Biochemist: The target is a CARD domain-containing protein: MAAPSAGSQSALQPKEQMAADRGRRMLRGCGMHPDHQEALKKNRVVLAKELLLSELLEHLLERDIITLEMREHIQAKTGSFGQNVELLNLLPKRGPQAFDAFCEALHA

The starting binder is a nanobody, numbered sequentially along its chain: QLQLVESGGGLVQAGGSLRLSCTASGSTISMGWFRQGPGKEREFVAVIYGEGGITYYVDSVKGRFTISRDNAKNTLYLQMNSLKSEDTAVYYCAAGEYLRSDFDYWGKGTRVTVSS

This is the structural model for those sequences.
Amino acid sequence: MAAPSAGSQSALQPKEQMAADRGRRMLRGCGMHPDHQEALKKNRVVLAKELLLSELLEHLLERDIITLEMREHIQAKTGSFGQNVELLNLLPKRGPQAFDAFCEALHA
Amino acid sequence: QLQLVESGGGLVQAGGSLRLSCTASGSTISMGWFRQGPGKEREFVAVIYGEGGITYYVDSVKGRFTISRDNAKNTLYLQMNSLKSEDTAVYYCAAGEYLRSDFDYWGKGTRVTVSS
Repeated sequence: MAAPSAGSQSALQPKEQMAADRGRRMLRGCGMHPDHQEALKKNRVVLAKELLLSELLEHLLERDIITLEMREHIQAKTGSFGQNVELLNLLPKRGPQAFDAFCEALHA
Repeated sequence: QLQLVESGGGLVQAGGSLRLSCTASGSTISMGWFRQGPGKEREFVAVIYGEGGITYYVDSVKGRFTISRDNAKNTLYLQMNSLKSEDTAVYYCAAGEYLRSDFDYWGKGTRVTVSS
């Protein structure tokens, strides 16, 4: 998949969630940059084994990379490996800003 | 005990480029670069996680510096372009065993001097 060069969308306040949801639907066709998709793919095993989600999911929620429903779905998976895999399946679908937000959240 | 050996430091004119290398005695999950300028505390520069491609940079070097790794050689790189006098520092390679930027292993450093 060709990589888009432009990023999109910032985190929003809860009361603005309906407008942000409509804006996010308009941008759903914008995929993750192919280089970023490749980085997630080649690191999938180490990420599935080693990610610590406790604070990371909150950072992604704050930036509207995931929704409250998505966080609950991830947290419902059994064990850390299953939860990590669920997040890794989701990130490529969350727009062109998701990878950078993920990397920033890992650093924090 | 993981050992890290930096190389590639030197004198370069402002606007120039330099590539730092760090050879590790084994593989680790995270590797990064820090630097300490004259009279300053050591500061974070960049980190790379896992097999590569997952990176983070301090704002002052974004777009100018590129961190990378060659897993077959256990070698970390820092490509430094558009160097500024403010980049003058001793650069340290660091490594850790977790997906975090807290590092347990450190090299001795390599000196980079950027002249005007």

Structural biologist: All structures and effects discussed here are a model's predictions, unverified by measurement.

Biochemist: What do Y98H, F103Y and D104P do to binding?

Structural biologist: Predicted improvement, so this becomes the working design. None of the replaced residues has a steady target contact. Now binder His98 grazes target Glu50, and neighbouring binder Leu99 gains a backbone hydrogen bond to that glutamate. That may help, but no single substitution can be credited.

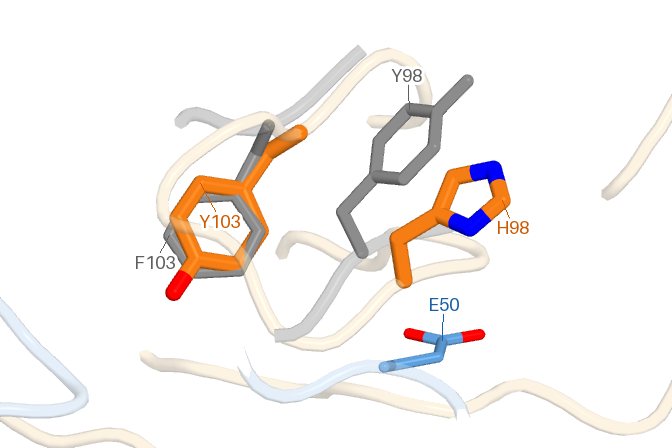
Y98H and F103Y with target Glu50; old side chains are gray, new ones orange and target residues blue. The close-ups each come from a single predicted structure, whose polar contacts are dashed; the text goes by what most predictions agree on, which may be fewer bonds.

Biochemist: E51D with G53A would impair recognition. True?

Structural biologist: True, severely so in the prediction, which cannot place the binder reliably. Binder Glu51 lies against target Lys42 and makes a backbone hydrogen bond to Asn43, while binder Gly53 skims target Ala39, Lys42 and Phe99. A shorter acid or an added methyl may upset this turn.

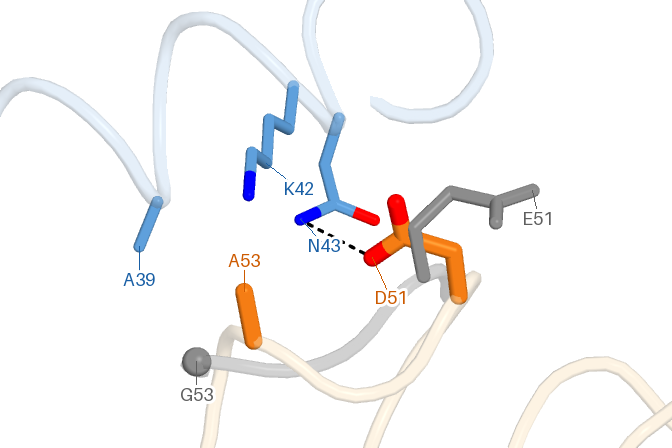
E51D and G53A with target Ala39, Lys42 and Asn43.

Biochemist: What would you expect from I29V, Y49L and Y56F?

Structural biologist: Expect much weaker binding. Binder Val29 hardly reaches target Val46, and binder Leu49 loses the tyrosine's contact with target Leu106. Binder Phe56, lacking the hydroxyl, keeps target His107 but trades Glu104 for Cys103 and Leu106. Binder Ile54 also loses target Leu47, and binder Ser101 its hydrogen bond to the His107 backbone.

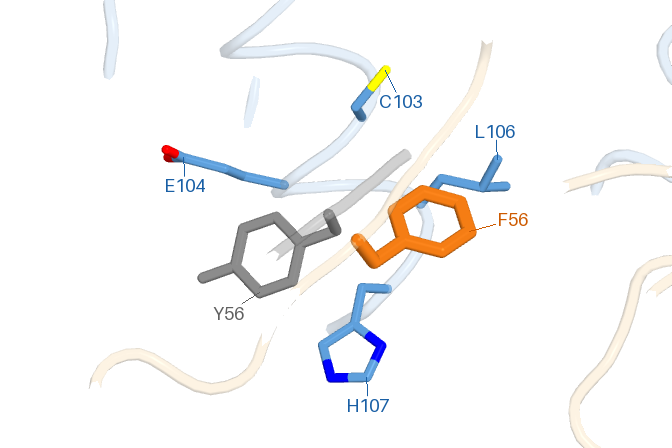
Y56F with target Cys103, Glu104, Leu106 and His107.

Biochemist: After G52H, H98S and L99K, how well does it bind?

Structural biologist: Probably far less well, with no dependable placement. Binder Leu99 normally rests against target Val46, Leu47 and Glu50, a partly greasy patch that may resist lysine's charge. Histidine could also strain the turn where binder Gly52 bonds to target Asn43. Binder His98 has little contact to lose.

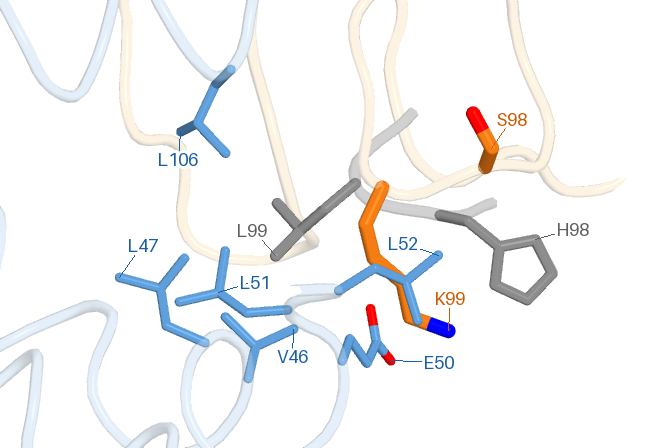
L99K and H98S with target Val46, Leu47, Glu50 and Leu51.

Biochemist: Which way does binding move with G53L and I54Y?

Structural biologist: Sharply downward in the model, leaving no trustworthy arrangement. Binder Ile54 nestles among target Asn43, Leu47 and Phe99. Tyrosine brings bulk and a polar hydroxyl to that mostly hydrophobic spot, and leucine enlarges the adjacent glycine, so crowding is plausible.

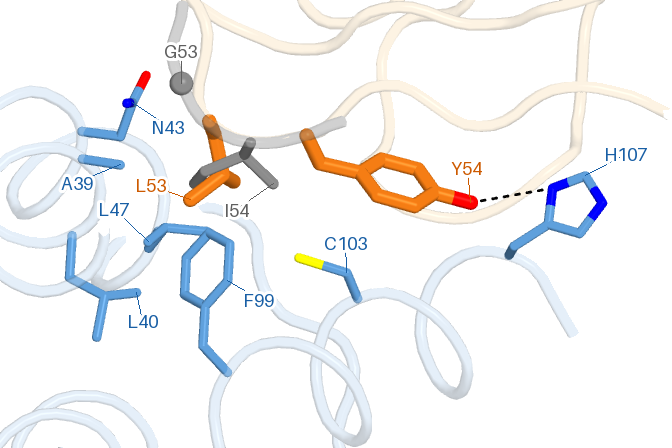
I54Y and G53L with target Ala39, Asn43, Leu47 and Phe99.

Biochemist: Will the target be bound less tightly after I54Y, Y56H and L99Y?

Structural biologist: Yes, far less tightly by prediction, and the binder's position is uncertain. Two aliphatic anchors, binder Ile54 and Leu99, become bulky rings, while binder Tyr56, which covers target Glu104 and His107, shrinks. Any of these could spoil the fit.

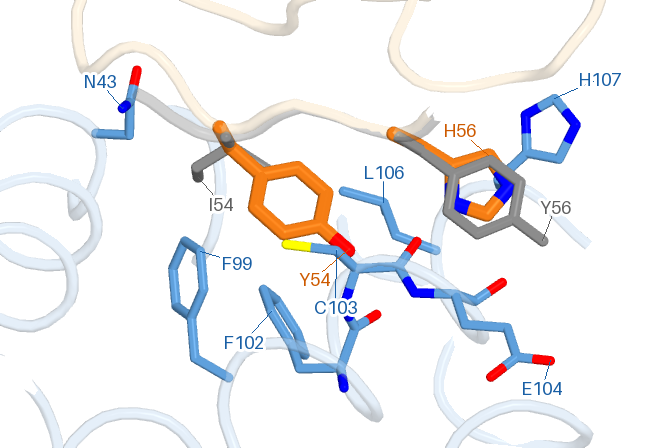
I54Y and Y56H, overlaid on the earlier design's pose, with target Asn43, Phe99, Glu104 and His107.

Biochemist: Briefly, what follows from T55F, Y56R and H98R?

Structural biologist: A steep predicted decline, without a convincing complex. Binder Thr55 and His98 only brush target Cys103 and Glu50, respectively. Losing the binder's Tyr56 ring against target Glu104 and His107 is therefore a suspect, though not isolated here.

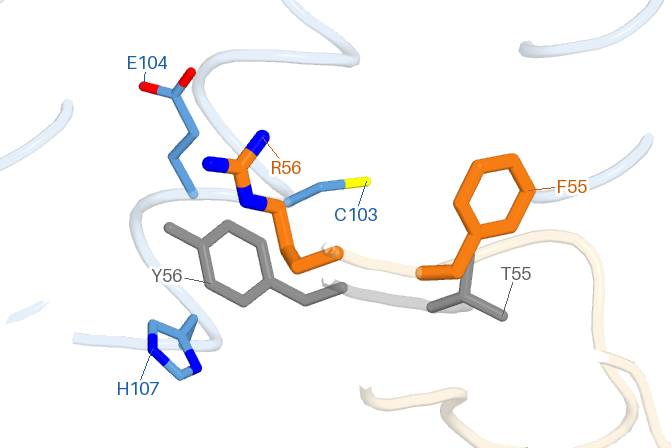
Y56R and T55F with target Cys103, Glu104 and His107.

Biochemist: G96S with E97R would impair recognition. True?

Structural biologist: Not true; predicted recognition improves, and both join the working design. Binder position 96 has no steady contact either way, and 97 only grazes target Glu50 before and after. Replacing a negative charge with a positive one near that acid may help, but the contacts themselves don't explain the gain.

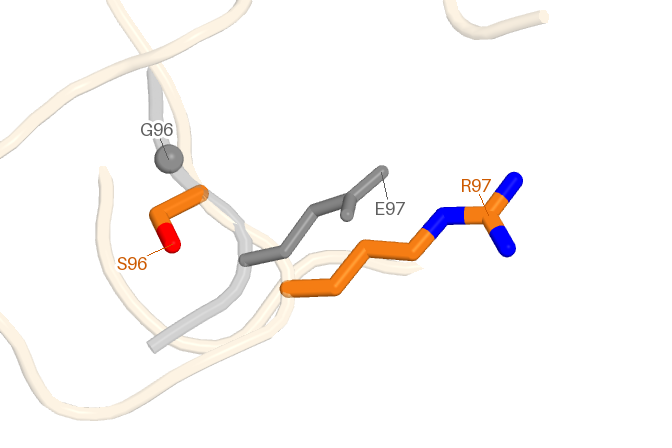
E97R and G96S, with no target residue close enough to draw.

Biochemist: What should I expect from Y49F and L99M?

Structural biologist: Weaker binding, likely. Binder Phe49 still meets target Leu106. Binder Met99 keeps target Leu47 and Glu50 and adds Val46, but loses Leu51, Leu106 and the backbone hydrogen bond to Glu50. Binder Ile29 gains contact with that glutamate. Branched leucine may fit better than flexible methionine, though the missing tyrosine hydroxyl could also matter.

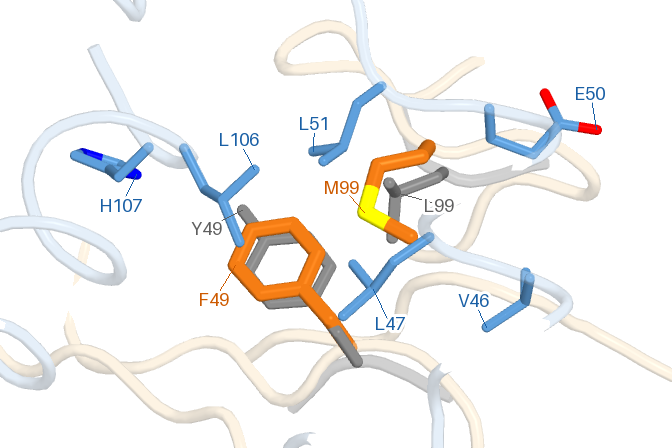
L99M and Y49F with target Leu47, Glu50, Leu51 and Leu106.

Biochemist: How well does it bind after V47Y, G52A and S101F?

Structural biologist: Probably much less well; no reliable binding mode emerges. Binder Val47 and Ser101 both lightly touch target His107, so two new rings might crowd it. Alanine may also disturb binder Gly52's backbone bond to target Asn43.

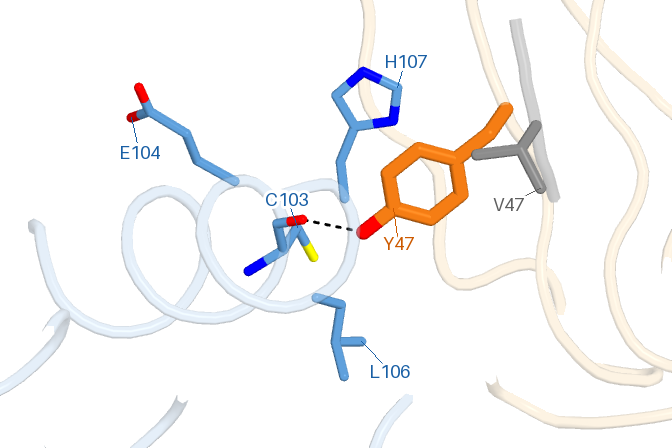
V47Y with target Cys103, Glu104, Leu106 and His107.

Biochemist: In which direction do G52E, T55D and Y56F take binding?

Structural biologist: Downward, as modelled. Binder Glu52 only skims target Lys42 and Asn43, losing glycine's backbone hydrogen bond, a plausible cost. Binder Asp55 and Phe56 keep their predecessors' contacts. Binder Tyr49 gains packing and a hydrogen bond with target His107, and binder Ile54 reaches target Ala39, without making up the loss.

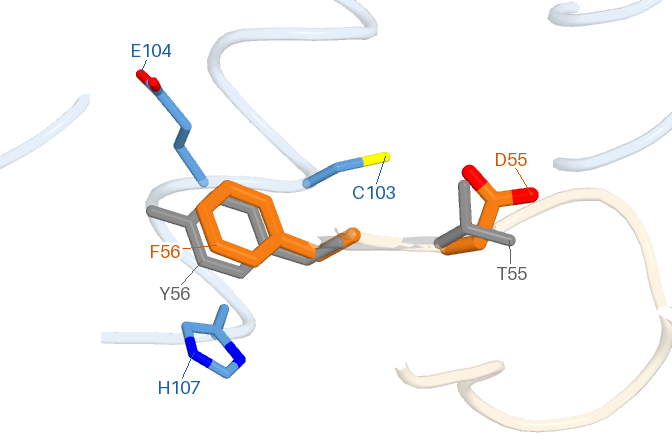
Y56F and T55D with target Cys103, Glu104 and His107.

Biochemist: Is the target held less tightly after I54F and L99I?

Structural biologist: Yes, much less tightly in the prediction. Binder Phe54 adds target Phe102, Cys103 and Leu106 to isoleucine's contacts, but binder Gly52 loses its bond to target Asn43. Binder Ile99 keeps its backbone bond yet loses target Leu51 and Leu106. The larger ring may touch more while displacing the turn.

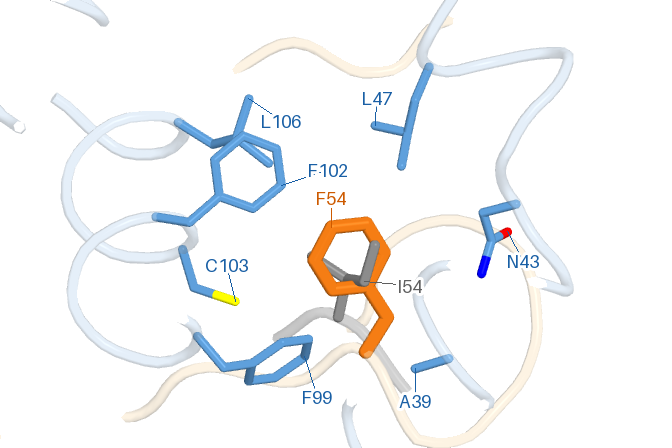
I54F with target Asn43, Leu47, Phe99, Phe102, Cys103 and Leu106.

Biochemist: In short, what is the consequence of I29A and S96N?

Structural biologist: Improvement in computed binding; both enter the working design. Binder Ala29 only brushes target Val46, where isoleucine sits firmly, and binder position 96 still lacks a steady contact. Meanwhile, binder Leu99 picks up target Val46, and binder Arg100 hydrogen-bonds to target Glu50's backbone. Perhaps the smaller alanine lets that loop settle, but Asn96 could contribute.

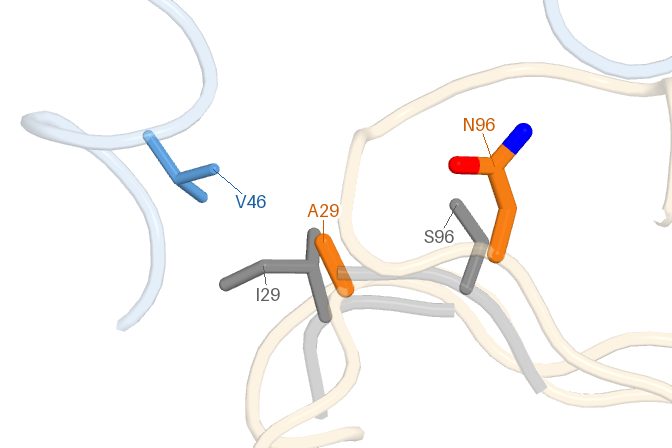
I29A and S96N with target Val46.

Biochemist: Y49F, I54L and Y56A would impair recognition. True?

Structural biologist: True, and the predicted loss is large. Binder Ala56 loses target His107, binder Phe49 shifts from target Leu106 to Asn43, Val46 and Leu47, and binder Leu54 adds target Ala39 and Cys103. Binder His98 and Arg100 lose their hydrogen bonds to target Glu50. This suggests a shifted fit, which a new salt bridge from binder Lys62 to target Glu104 doesn't rescue.

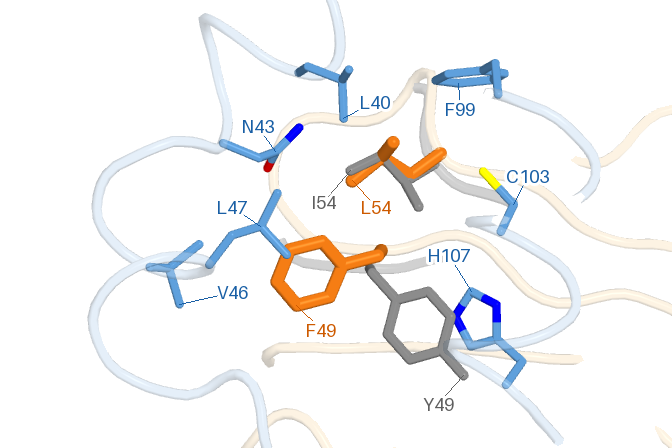
I54L and Y49F with target Asn43, Val46, Leu47, Phe99 and Cys103.

Biochemist: What would you expect with T55I and Y56R?

Structural biologist: Expect far weaker binding, though the contacts don't explain it. Binder Ile55 still grazes target Cys103, and binder Arg56 meets target Glu104 and His107 as tyrosine does. Binder Tyr49 even gains a hydrogen bond to that histidine. A flexible, charged chain may be a poor replacement for the ring.

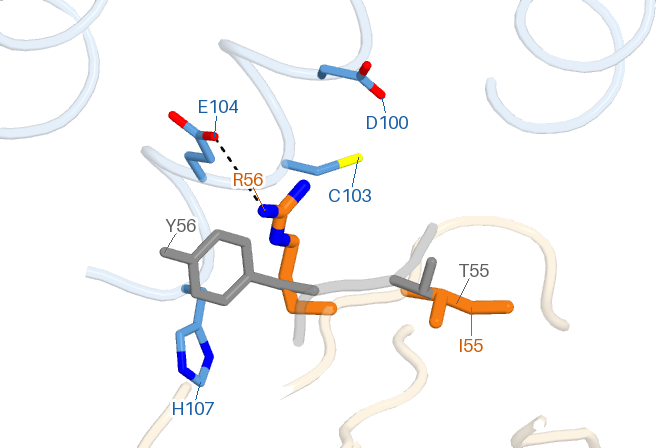
Y56R and T55I with target Asp100, Cys103, Glu104 and His107.

Biochemist: After H98Y, S101G and Y103F, how well does it bind?

Structural biologist: Probably far less well. Binder His98 now packs and hydrogen-bonds with target Glu50, which tyrosine scarcely touches. Glycine removes the binder Ser101 hydroxyl that bonds to the backbone of target Leu106 and His107. Binder position 103 has no steady contact either way, so the lost polar links are the likelier cause.

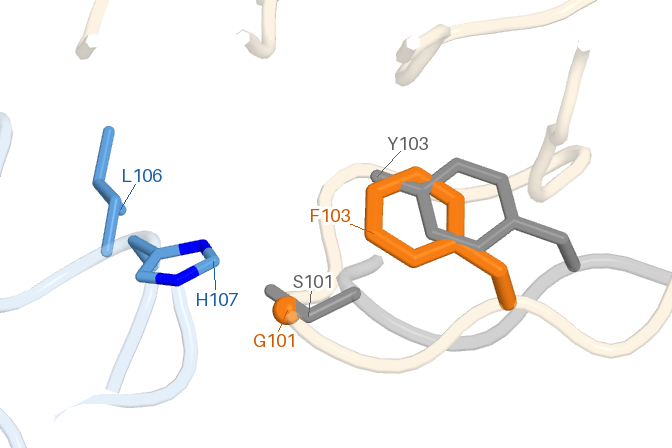
S101G and Y103F with target Leu106 and His107.

Biochemist: Which way does binding go with G52S and L99P?

Structural biologist: Steeply downward by prediction, with no credible placement. Binder Gly52 and Leu99 make backbone hydrogen bonds to target Asn43 and Glu50, respectively. Proline lacks an amide hydrogen and leucine's reach, and serine restricts the turn, so either could disrupt an anchor.

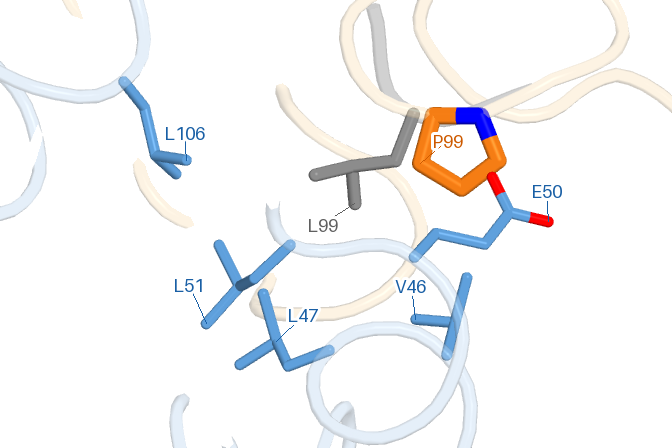
L99P, overlaid on the earlier design's pose, with target Val46, Leu47 and Glu50.

Biochemist: Which design is best overall?

Structural biologist: The working design, carrying I29A, G96N, E97R, Y98H, F103Y and D104P, is predicted to bind far better than the start: QLQLVESGGGLVQAGGSLRLSCTASGSTASMGWFRQGPGKEREFVAVIYGEGGITYYVDSVKGRFTISRDNAKNTLYLQMNSLKSEDTAVYYCAANRHLRSDYPYWGKGTRVTVSS

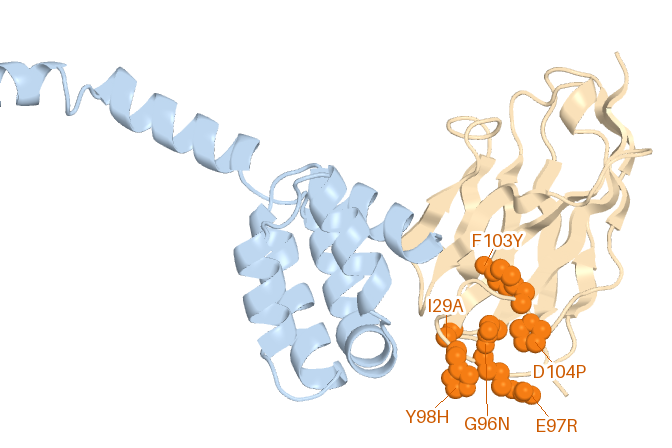
The final complex, target pale blue and binder pale orange, with side chains that differ from the start as orange spheres.

Biochemist: So what does this target want from a binder?

Structural biologist: The predictions favor two branched hydrophobic anchors on its helices: binder Ile54 against target Asn43, Leu47 and Phe99, and binder Leu99 against target Val46, Leu47 and Glu50. Binder aromatics cover the rest, with Tyr49 on target Leu106, Phe44 on His107, and Tyr56 on Glu104 and His107.

They also favor polar links around that core: the binder's Glu51–Gly52 turn to target Lys42 and Asn43, binder His98 and Arg100 to target Glu50, and the small hydroxyl of binder Ser101 to the target backbone at Leu106 and His107.

The gains come from grouped substitutions at the edges, including a smaller side chain at binder position 29 and a positive one at 97. The predictions argue against enlarging binder glycines 52 and 53, putting rings at 54, or replacing Tyr49, Tyr56 or Leu99, even conservatively, although none of these substitutions is assessed alone.